Interviewer: How can a small protein grip a site that mixes greasy side chains with charges and polar loops? That is the problem posed by this DUF1579 family protein from Alphaproteobacteria.

The target sequence is: MFRSAAALAALALTAGAAHAQAPAASPCQGPEDRQMDFWVGDWDLEFDNPNGTVGRATNRITRDEFGDCVIAEHFEQTDIGYVGASWSVYDPQTGQWRQTWVDNAGTPFFLVGGPVEGQPHIFELRTTEPRGAQTPAMRRMIWEQVTEDSLVWRWQTEQADGSWADAWVRRYRRRG

The starting 64-residue minibinder is: MNEKLVKNLIDMFLPDADPDDSLEELLEEFLDFLAFYFPDFDEDGPDYDDVVEVFYEYVKEKRE

Modelled complex:
Amino acid sequence: MFRSAAALAALALTAGAAHAQAPAASPCQGPEDRQMDFWVGDWDLEFDNPNGTVGRATNRITRDEFGDCVIAEHFEQTDIGYVGASWSVYDPQTGQWRQTWVDNAGTPFFLVGGPVEGQPHIFELRTTEPRGAQTPAMRRMIWEQVTEDSLVWRWQTEQADGSWADAWVRRYRRRG
Amino acid sequence: MNEKLVKNLIDMFLPDADPDDSLEELLEEFLDFLAFYFPDFDEDGPDYDDVVEVFYEYVKEKRE
């Protein structure tokens, strides 16, 4: 049985509120399913290259696949020919978000996580296993400083003392 | 690791490198540069030998 909110959502949808396409109630109707909606849209990304220049990429994030249950990502950094994609979904059985990442550079990997307790505008996904061969370490993605038109995304490495160090910092700006 | 990605990163790296450095010195600097983009890359990983091979072949080609 889904959470009690599912019954209320089903009643709202059966009242015919969505007339352009009067669809059946989506199975992904809980408030948790909306926790990554801040990420949906077309984004221009900037970041600092090691040589001091500004790196640029794009990220297109959509939700309308698989019955609106899945957030789909298409990431592209065309100056080096790097492309990747992800699919993120809220798993009500575990209470966690799950992401699968694939790209044209390496082995696919998986992450789990969700909103950070006590910090409602910070979202975290951690790898399901350590990464790196010589010095394996957990990695995480952090979305923070979220506004209507911007956010900061970090890819971080867990340190021996339990702290997290930045490997990448990417500044998102929503495209018009 | 995709060879084209490696070559593109070499092209981004080389203009700032010292042209008088040995190929071995340049390789070490390039591997640090590469690991910035791909933090999971390291000398014990599955891509190391292929990246090293691409580096030497490509840098020699560019220097002729």

Designer: The target offers nonpolar surface at Pro50, Ile80, Tyr82 and Trp168, and positive charge at Arg131 and Arg139. Every structure and binding effect here comes from computation, without experimental measurement. Each design makes one replacement in the binder and is compared with the baseline, the best design so far.

Interviewer: Suppose I say Leu5Ile would impair recognition of the target. True?

Designer: Not true; predicted recognition improves. In the first helix, Ile5 keeps leucine's contacts with the target's Ile80, Tyr82 and Ala105 and adds Gly81. The binder's Asn2 also gains a hydrogen bond to the target's Asn104 backbone. Branching nearer the backbone may suit this patch. Ile5 enters the baseline.

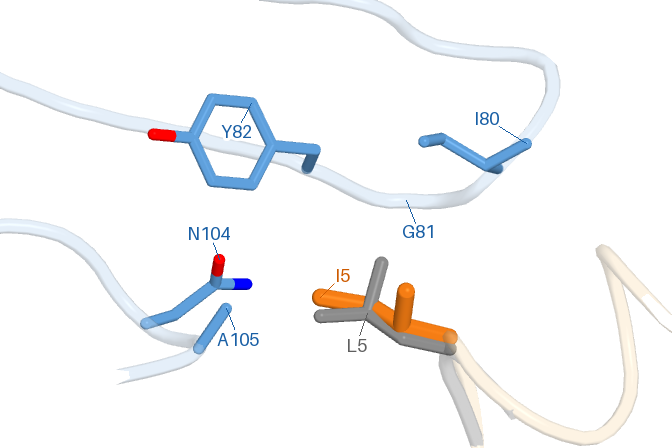
Leu5Ile near Ile80, Gly81 and Tyr82, with the old side chain gray, the new orange and target residues blue. Dashes in these pictures mark polar contacts in a single prediction; the description keeps to bonds found in a majority of the models.

Interviewer: Is it correct that Lys4Tyr outperforms the baseline?

Designer: Incorrect; predicted binding is on par. Lysine only grazes the target's Ile80, while tyrosine rests against Gly81, apparently too peripheral a contact to matter. Lys4 stays.

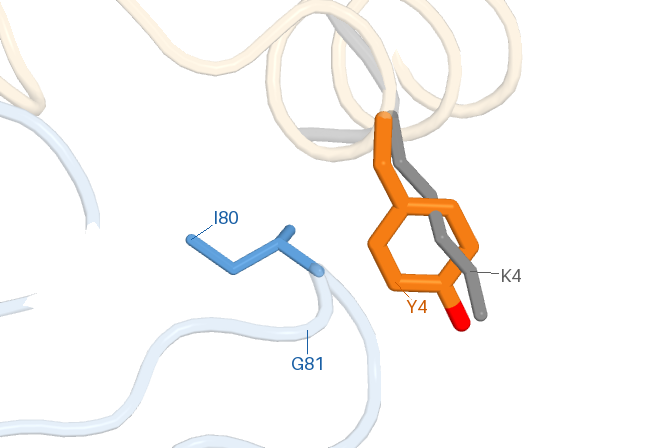
Lys4Tyr beside the target's Ile80 and Gly81.

Interviewer: Does Pro39Trp compromise recognition?

Designer: Yes, the prediction worsens. This loop proline lies against the target's Ala167 and Trp168, and its backbone hydrogen-bonds to Arg139. Tryptophan instead meets Tyr82, Ala105 and Gly106 in a shifted pose, probably because it is too bulky for proline's place.

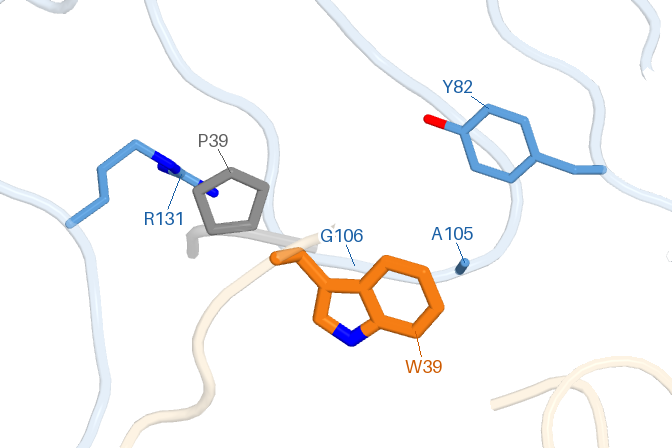
Pro39Trp near the target's Tyr82, Ala105 and Gly106, with the old binder overlaid on the new pose.

Interviewer: Tyr37Lys would impair recognition. True?

Designer: True, and severely in the prediction. At the end of the second helix, tyrosine hydrogen-bonds to the target's Asn49 and lies against Pro50 and Trp168. Lysine yields no reliable pose, suggesting that a flexible, charged chain cannot substitute for the ring.

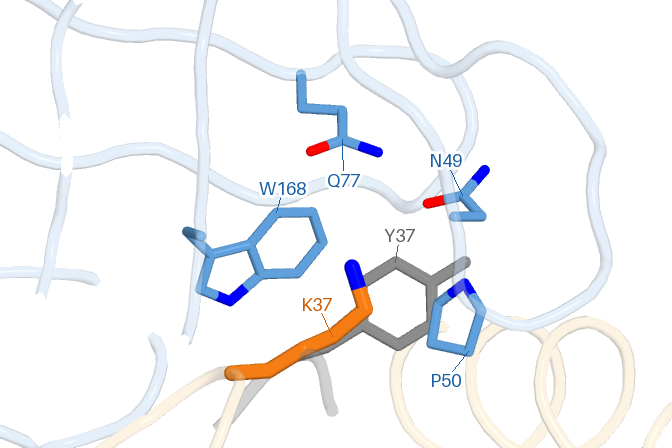
Tyr37Lys with the target's Asn49, Pro50 and Trp168.

Interviewer: Does Asp40Glu outperform the baseline?

Designer: No, the computed result is about level. This loop aspartate forms salt bridges with the target's Arg131 and Arg139. The longer glutamate keeps only the Arg131 bridge, which seems sufficient. Asp40 stays.

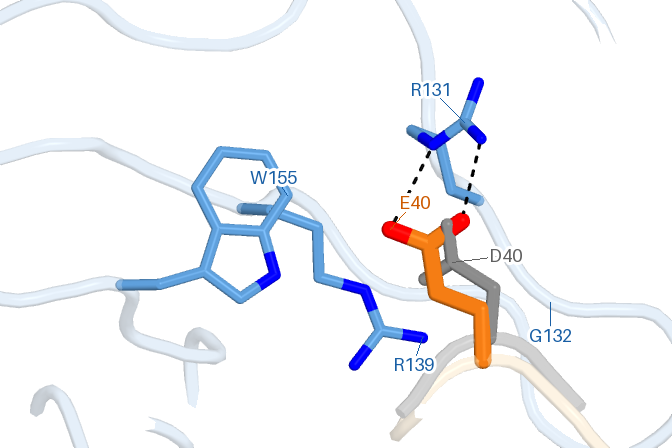
Asp40Glu near the target's Arg131 and Arg139.

Interviewer: Does Phe36Gly compromise recognition?

Designer: No, predicted recognition improves. Phenylalanine, in the second helix, presses against the target's Pro50 and Trp168, which glycine merely brushes. However, the binder's Tyr37 now packs against the target's Asn49 and Ile80, so removing the ring may let its neighbor settle in. Although the hydrogen bonds from the binder's Asn2 and Asp16 are lost, Gly36 joins the baseline.

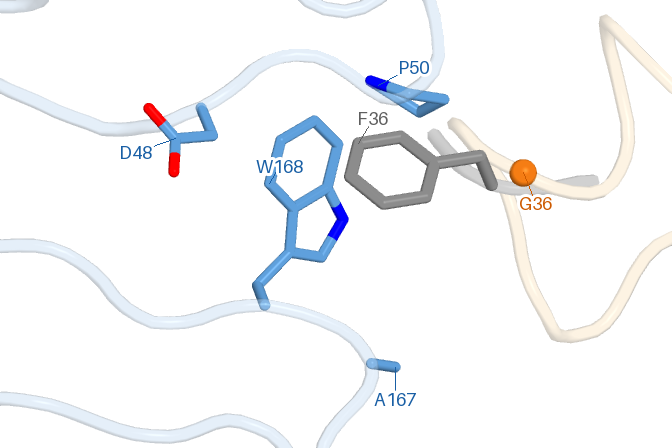
Phe36Gly beside the target's Pro50 and Trp168.

Interviewer: I propose that Asp40Ala impairs recognition. True?

Designer: True; predicted binding falls sharply. Both salt bridges vanish and the pose shifts, putting alanine against the target's Gly106 and Phe109. New backbone hydrogen bonds apparently cannot make up for the charge.

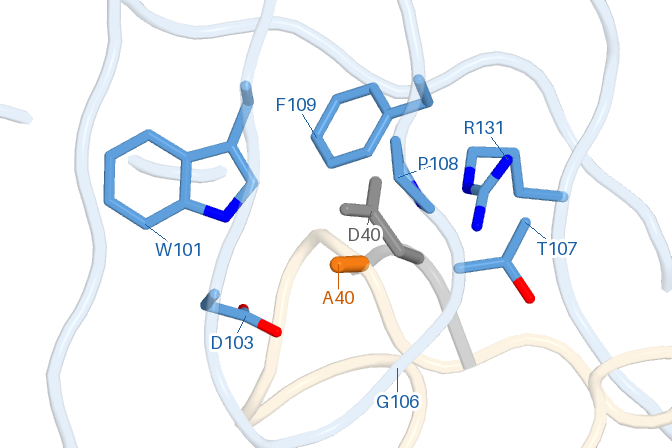
Asp40Ala near the target's Gly106, Phe109 and Arg131, with the old binder overlaid on the new pose.

Interviewer: Is it correct that Gly36Tyr beats the baseline?

Designer: Incorrect; it is predicted to underperform. Tyrosine restores packing against the target's Pro50 and Trp168 and hydrogen-bonds to the Asp48 backbone. But the binder's Tyr37 loses the packing it gained with glycine, again suggesting that a ring here obstructs it.

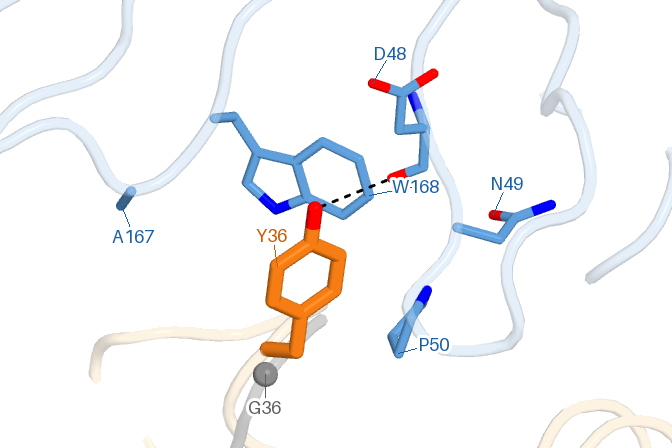
Gly36Tyr with the target's Asp48, Pro50 and Trp168.

Interviewer: Does Asp40Ser compromise recognition?

Designer: Yes, heavily, according to the prediction. The pose shifts, and serine hydrogen-bonds to the target's Asp103 and the Gly106 backbone. A hydroxyl finds partners, but it cannot form salt bridges with the arginines.

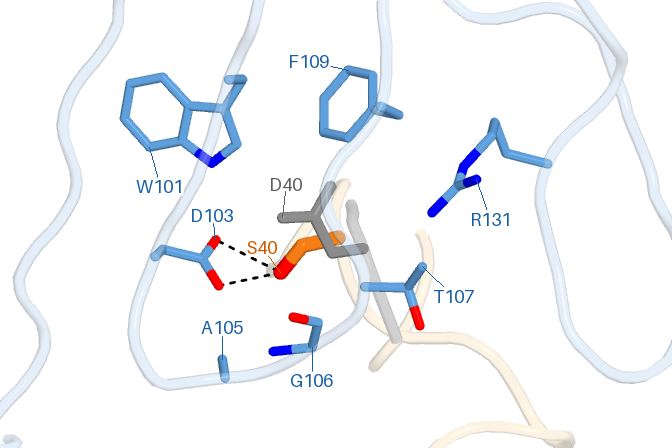
Asp40Ser near the target's Asp103, Gly106 and Arg131, with the old binder overlaid on the new pose.

Interviewer: Asp44Asn would impair recognition. True?

Designer: Not true; predicted recognition holds steady. Both side chains lie against the target's Ala133 and Gln134, so charge seems dispensable at this loop position. Asp44 stays.

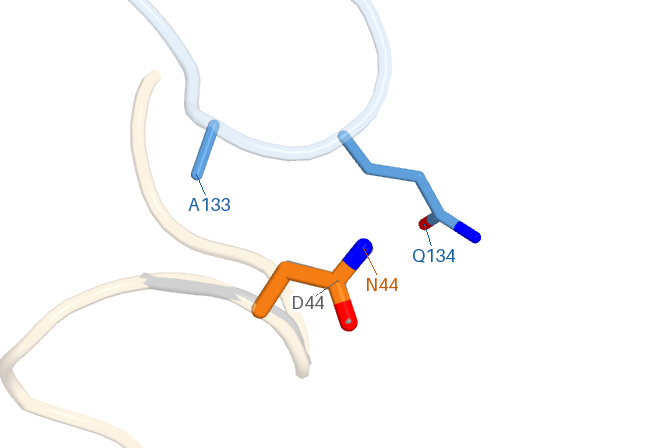
Asp44Asn beside the target's Ala133 and Gln134.

Interviewer: Does Phe38Leu outperform the baseline?

Designer: No, it is predicted to do far worse. This loop phenylalanine nestles against the target's Ile80, Tyr82 and Ala105. Leucine is also hydrophobic but gives no dependable pose, so the ring's size or flatness probably matters.

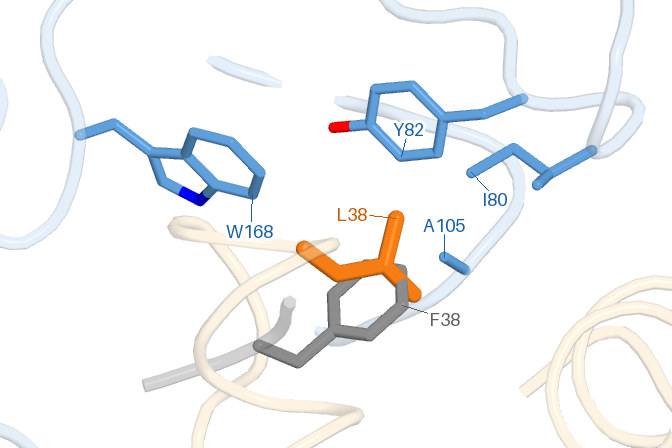
Phe38Leu with the target's Ile80, Tyr82 and Ala105.

Interviewer: Does Asp47Leu compromise recognition?

Designer: Yes, modelled binding weakens. In the third helix, aspartate skims the target's Ala105, and leucine only skims Ala105, Gly106 and Thr107. The binder's Pro39 loses contact with the target's Ala167, but these small changes do not clearly explain the result.

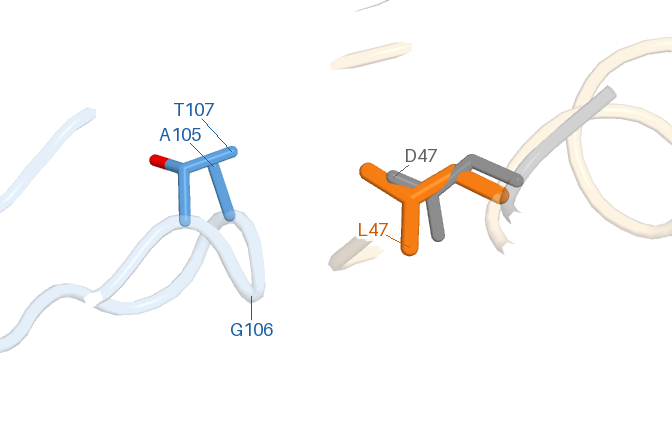
Asp47Leu near the target's Ala105, Gly106 and Thr107.

Interviewer: Suppose I claim Phe38Val impairs recognition. True?

Designer: True; the predicted loss is large, and the binder cannot be placed with confidence. Valine is smaller still than leucine and presumably cannot span the target's Ile80, Tyr82 and Ala105.

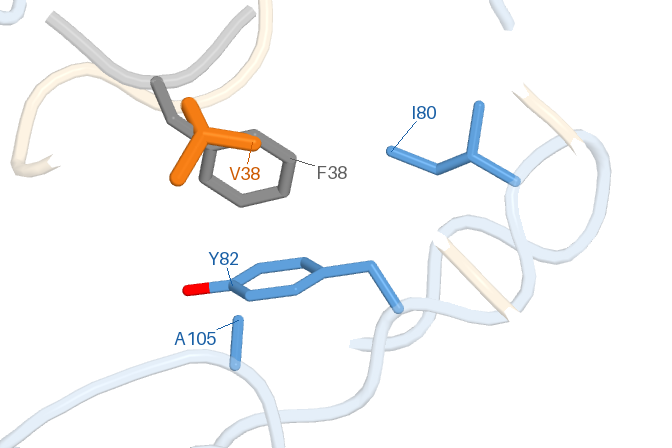
Phe38Val overlaid on the earlier pose, near the target's Ile80, Tyr82 and Ala105.

Interviewer: Is it correct that Asp40Gly outperforms the baseline?

Designer: Incorrect; it falls far behind in the prediction, with no trustworthy pose. Glycine offers the target's arginines no charge and may also loosen the binder's loop.

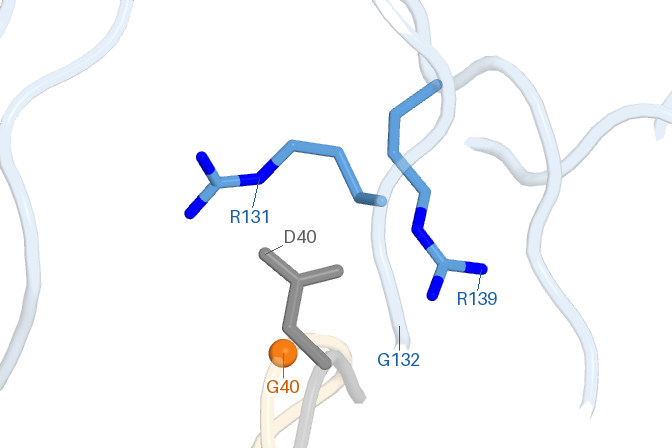
Asp40Gly overlaid on the earlier pose, near the target's Arg131 and Arg139.

Interviewer: Does Asn8Asp compromise recognition?

Designer: Yes, predicted recognition declines. Both residues touch the target's Ile80 from the first helix, but only asparagine hydrogen-bonds to its backbone. The likely reason is that an amide can donate a hydrogen bond and a carboxylate cannot.

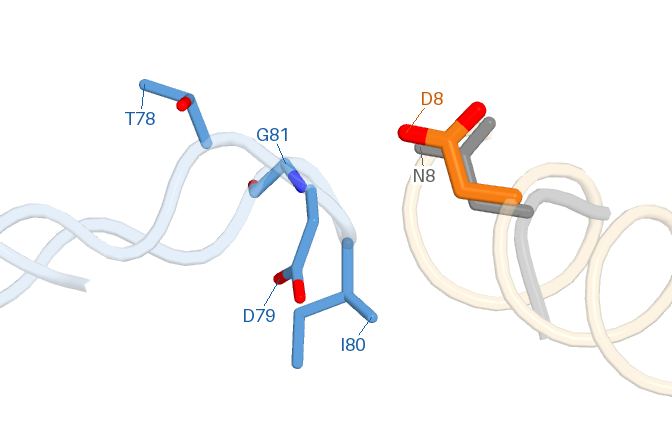
Asn8Asp beside the target's Asp79 and Ile80.

Interviewer: Leu9Ser would impair recognition. True?

Designer: True; the prediction is much poorer and the pose uncertain. Leucine covers the target's Ile80 from the first helix. Small, polar serine probably gives up that hydrophobic contact and may weaken the binder's own packing.

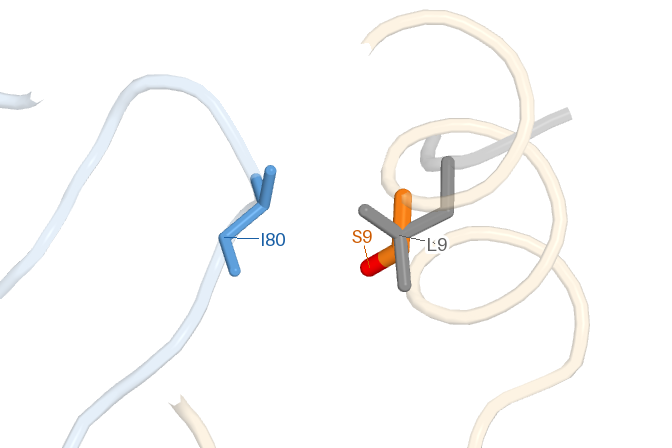
Leu9Ser next to the target's Ile80.

Interviewer: Does Asp40Gln beat the baseline?

Designer: No, predicted binding is far weaker. Glutamine makes only glancing contact with the target's Phe109, Arg131 and Arg139. It resembles the tolerated glutamate in size but is neutral, which points to negative charge as the requirement.

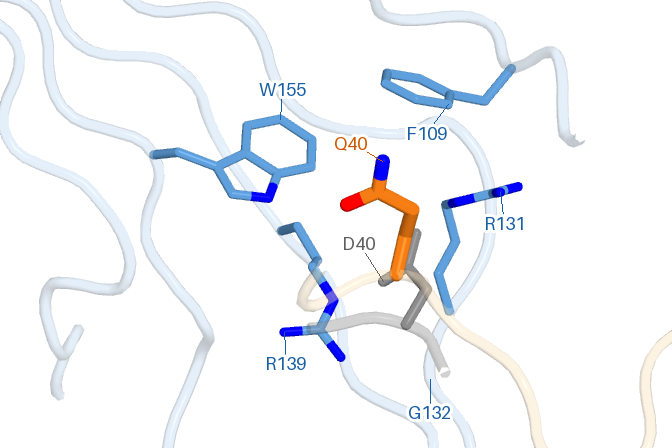
Asp40Gln near the target's Phe109, Arg131 and Arg139.

Interviewer: Does Asp16Thr compromise recognition?

Designer: No, recognition is predicted to improve. In the baseline, this first-helix aspartate has no stable target contact, and threonine only brushes the target's Asn51. The benefit may be indirect: the binder's Met12 gains packing against the target's Asn49 and a backbone hydrogen bond to Asn51, and the binder's Asn2 recovers its hydrogen bond. Thr16 is kept.

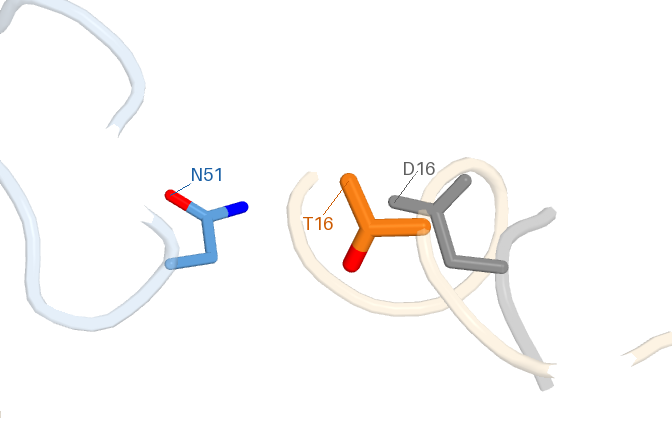
Asp16Thr beside the target's Asn51.

Interviewer: Which design is best overall?

Designer: Leu5Ile+Asp16Thr+Phe36Gly, which has a confidently modelled interface and is predicted to bind far better than the starting design.

Its sequence is: MNEKIVKNLIDMFLPTADPDDSLEELLEEFLDFLAGYFPDFDEDGPDYDDVVEVFYEYVKEKRE

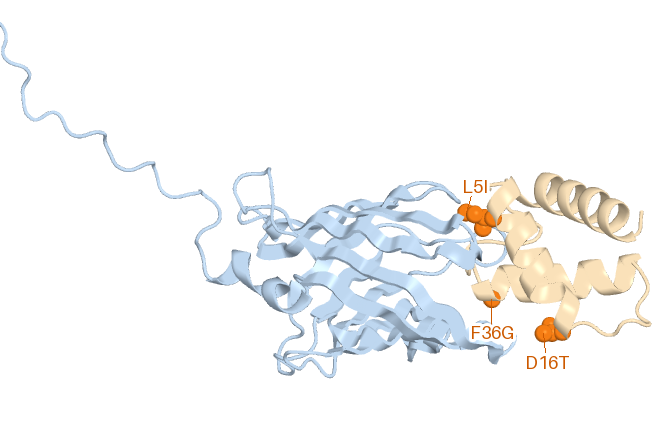
The final complex, with the target pale blue, the binder pale orange and the replaced side chains as orange spheres.

Interviewer: What does this target want from a binder?

Designer: The predictions favor hydrophobic residues at binder positions 5 and 9, with isoleucine preferred to leucine at 5, and an amide at 8, all around the target's Ile80 to Tyr82. They favor aromatic rings at binder positions 37 and 38: tyrosine against the target's Asn49, Pro50 and Trp168, and phenylalanine against Tyr82 and Ala105. Binder position 40 needs a carboxylate, aspartate or glutamate, facing the target's Arg131.

Around that core, they favor glycine at binder position 36, proline at 39 and threonine at 16, while 4 and 44 tolerate the replacements tried. They disfavor aromatic bulk at 36 or 39, aspartate at 8, serine at 9, leucine at 47, losing the ring at 37 or 38, and a neutral residue at 40.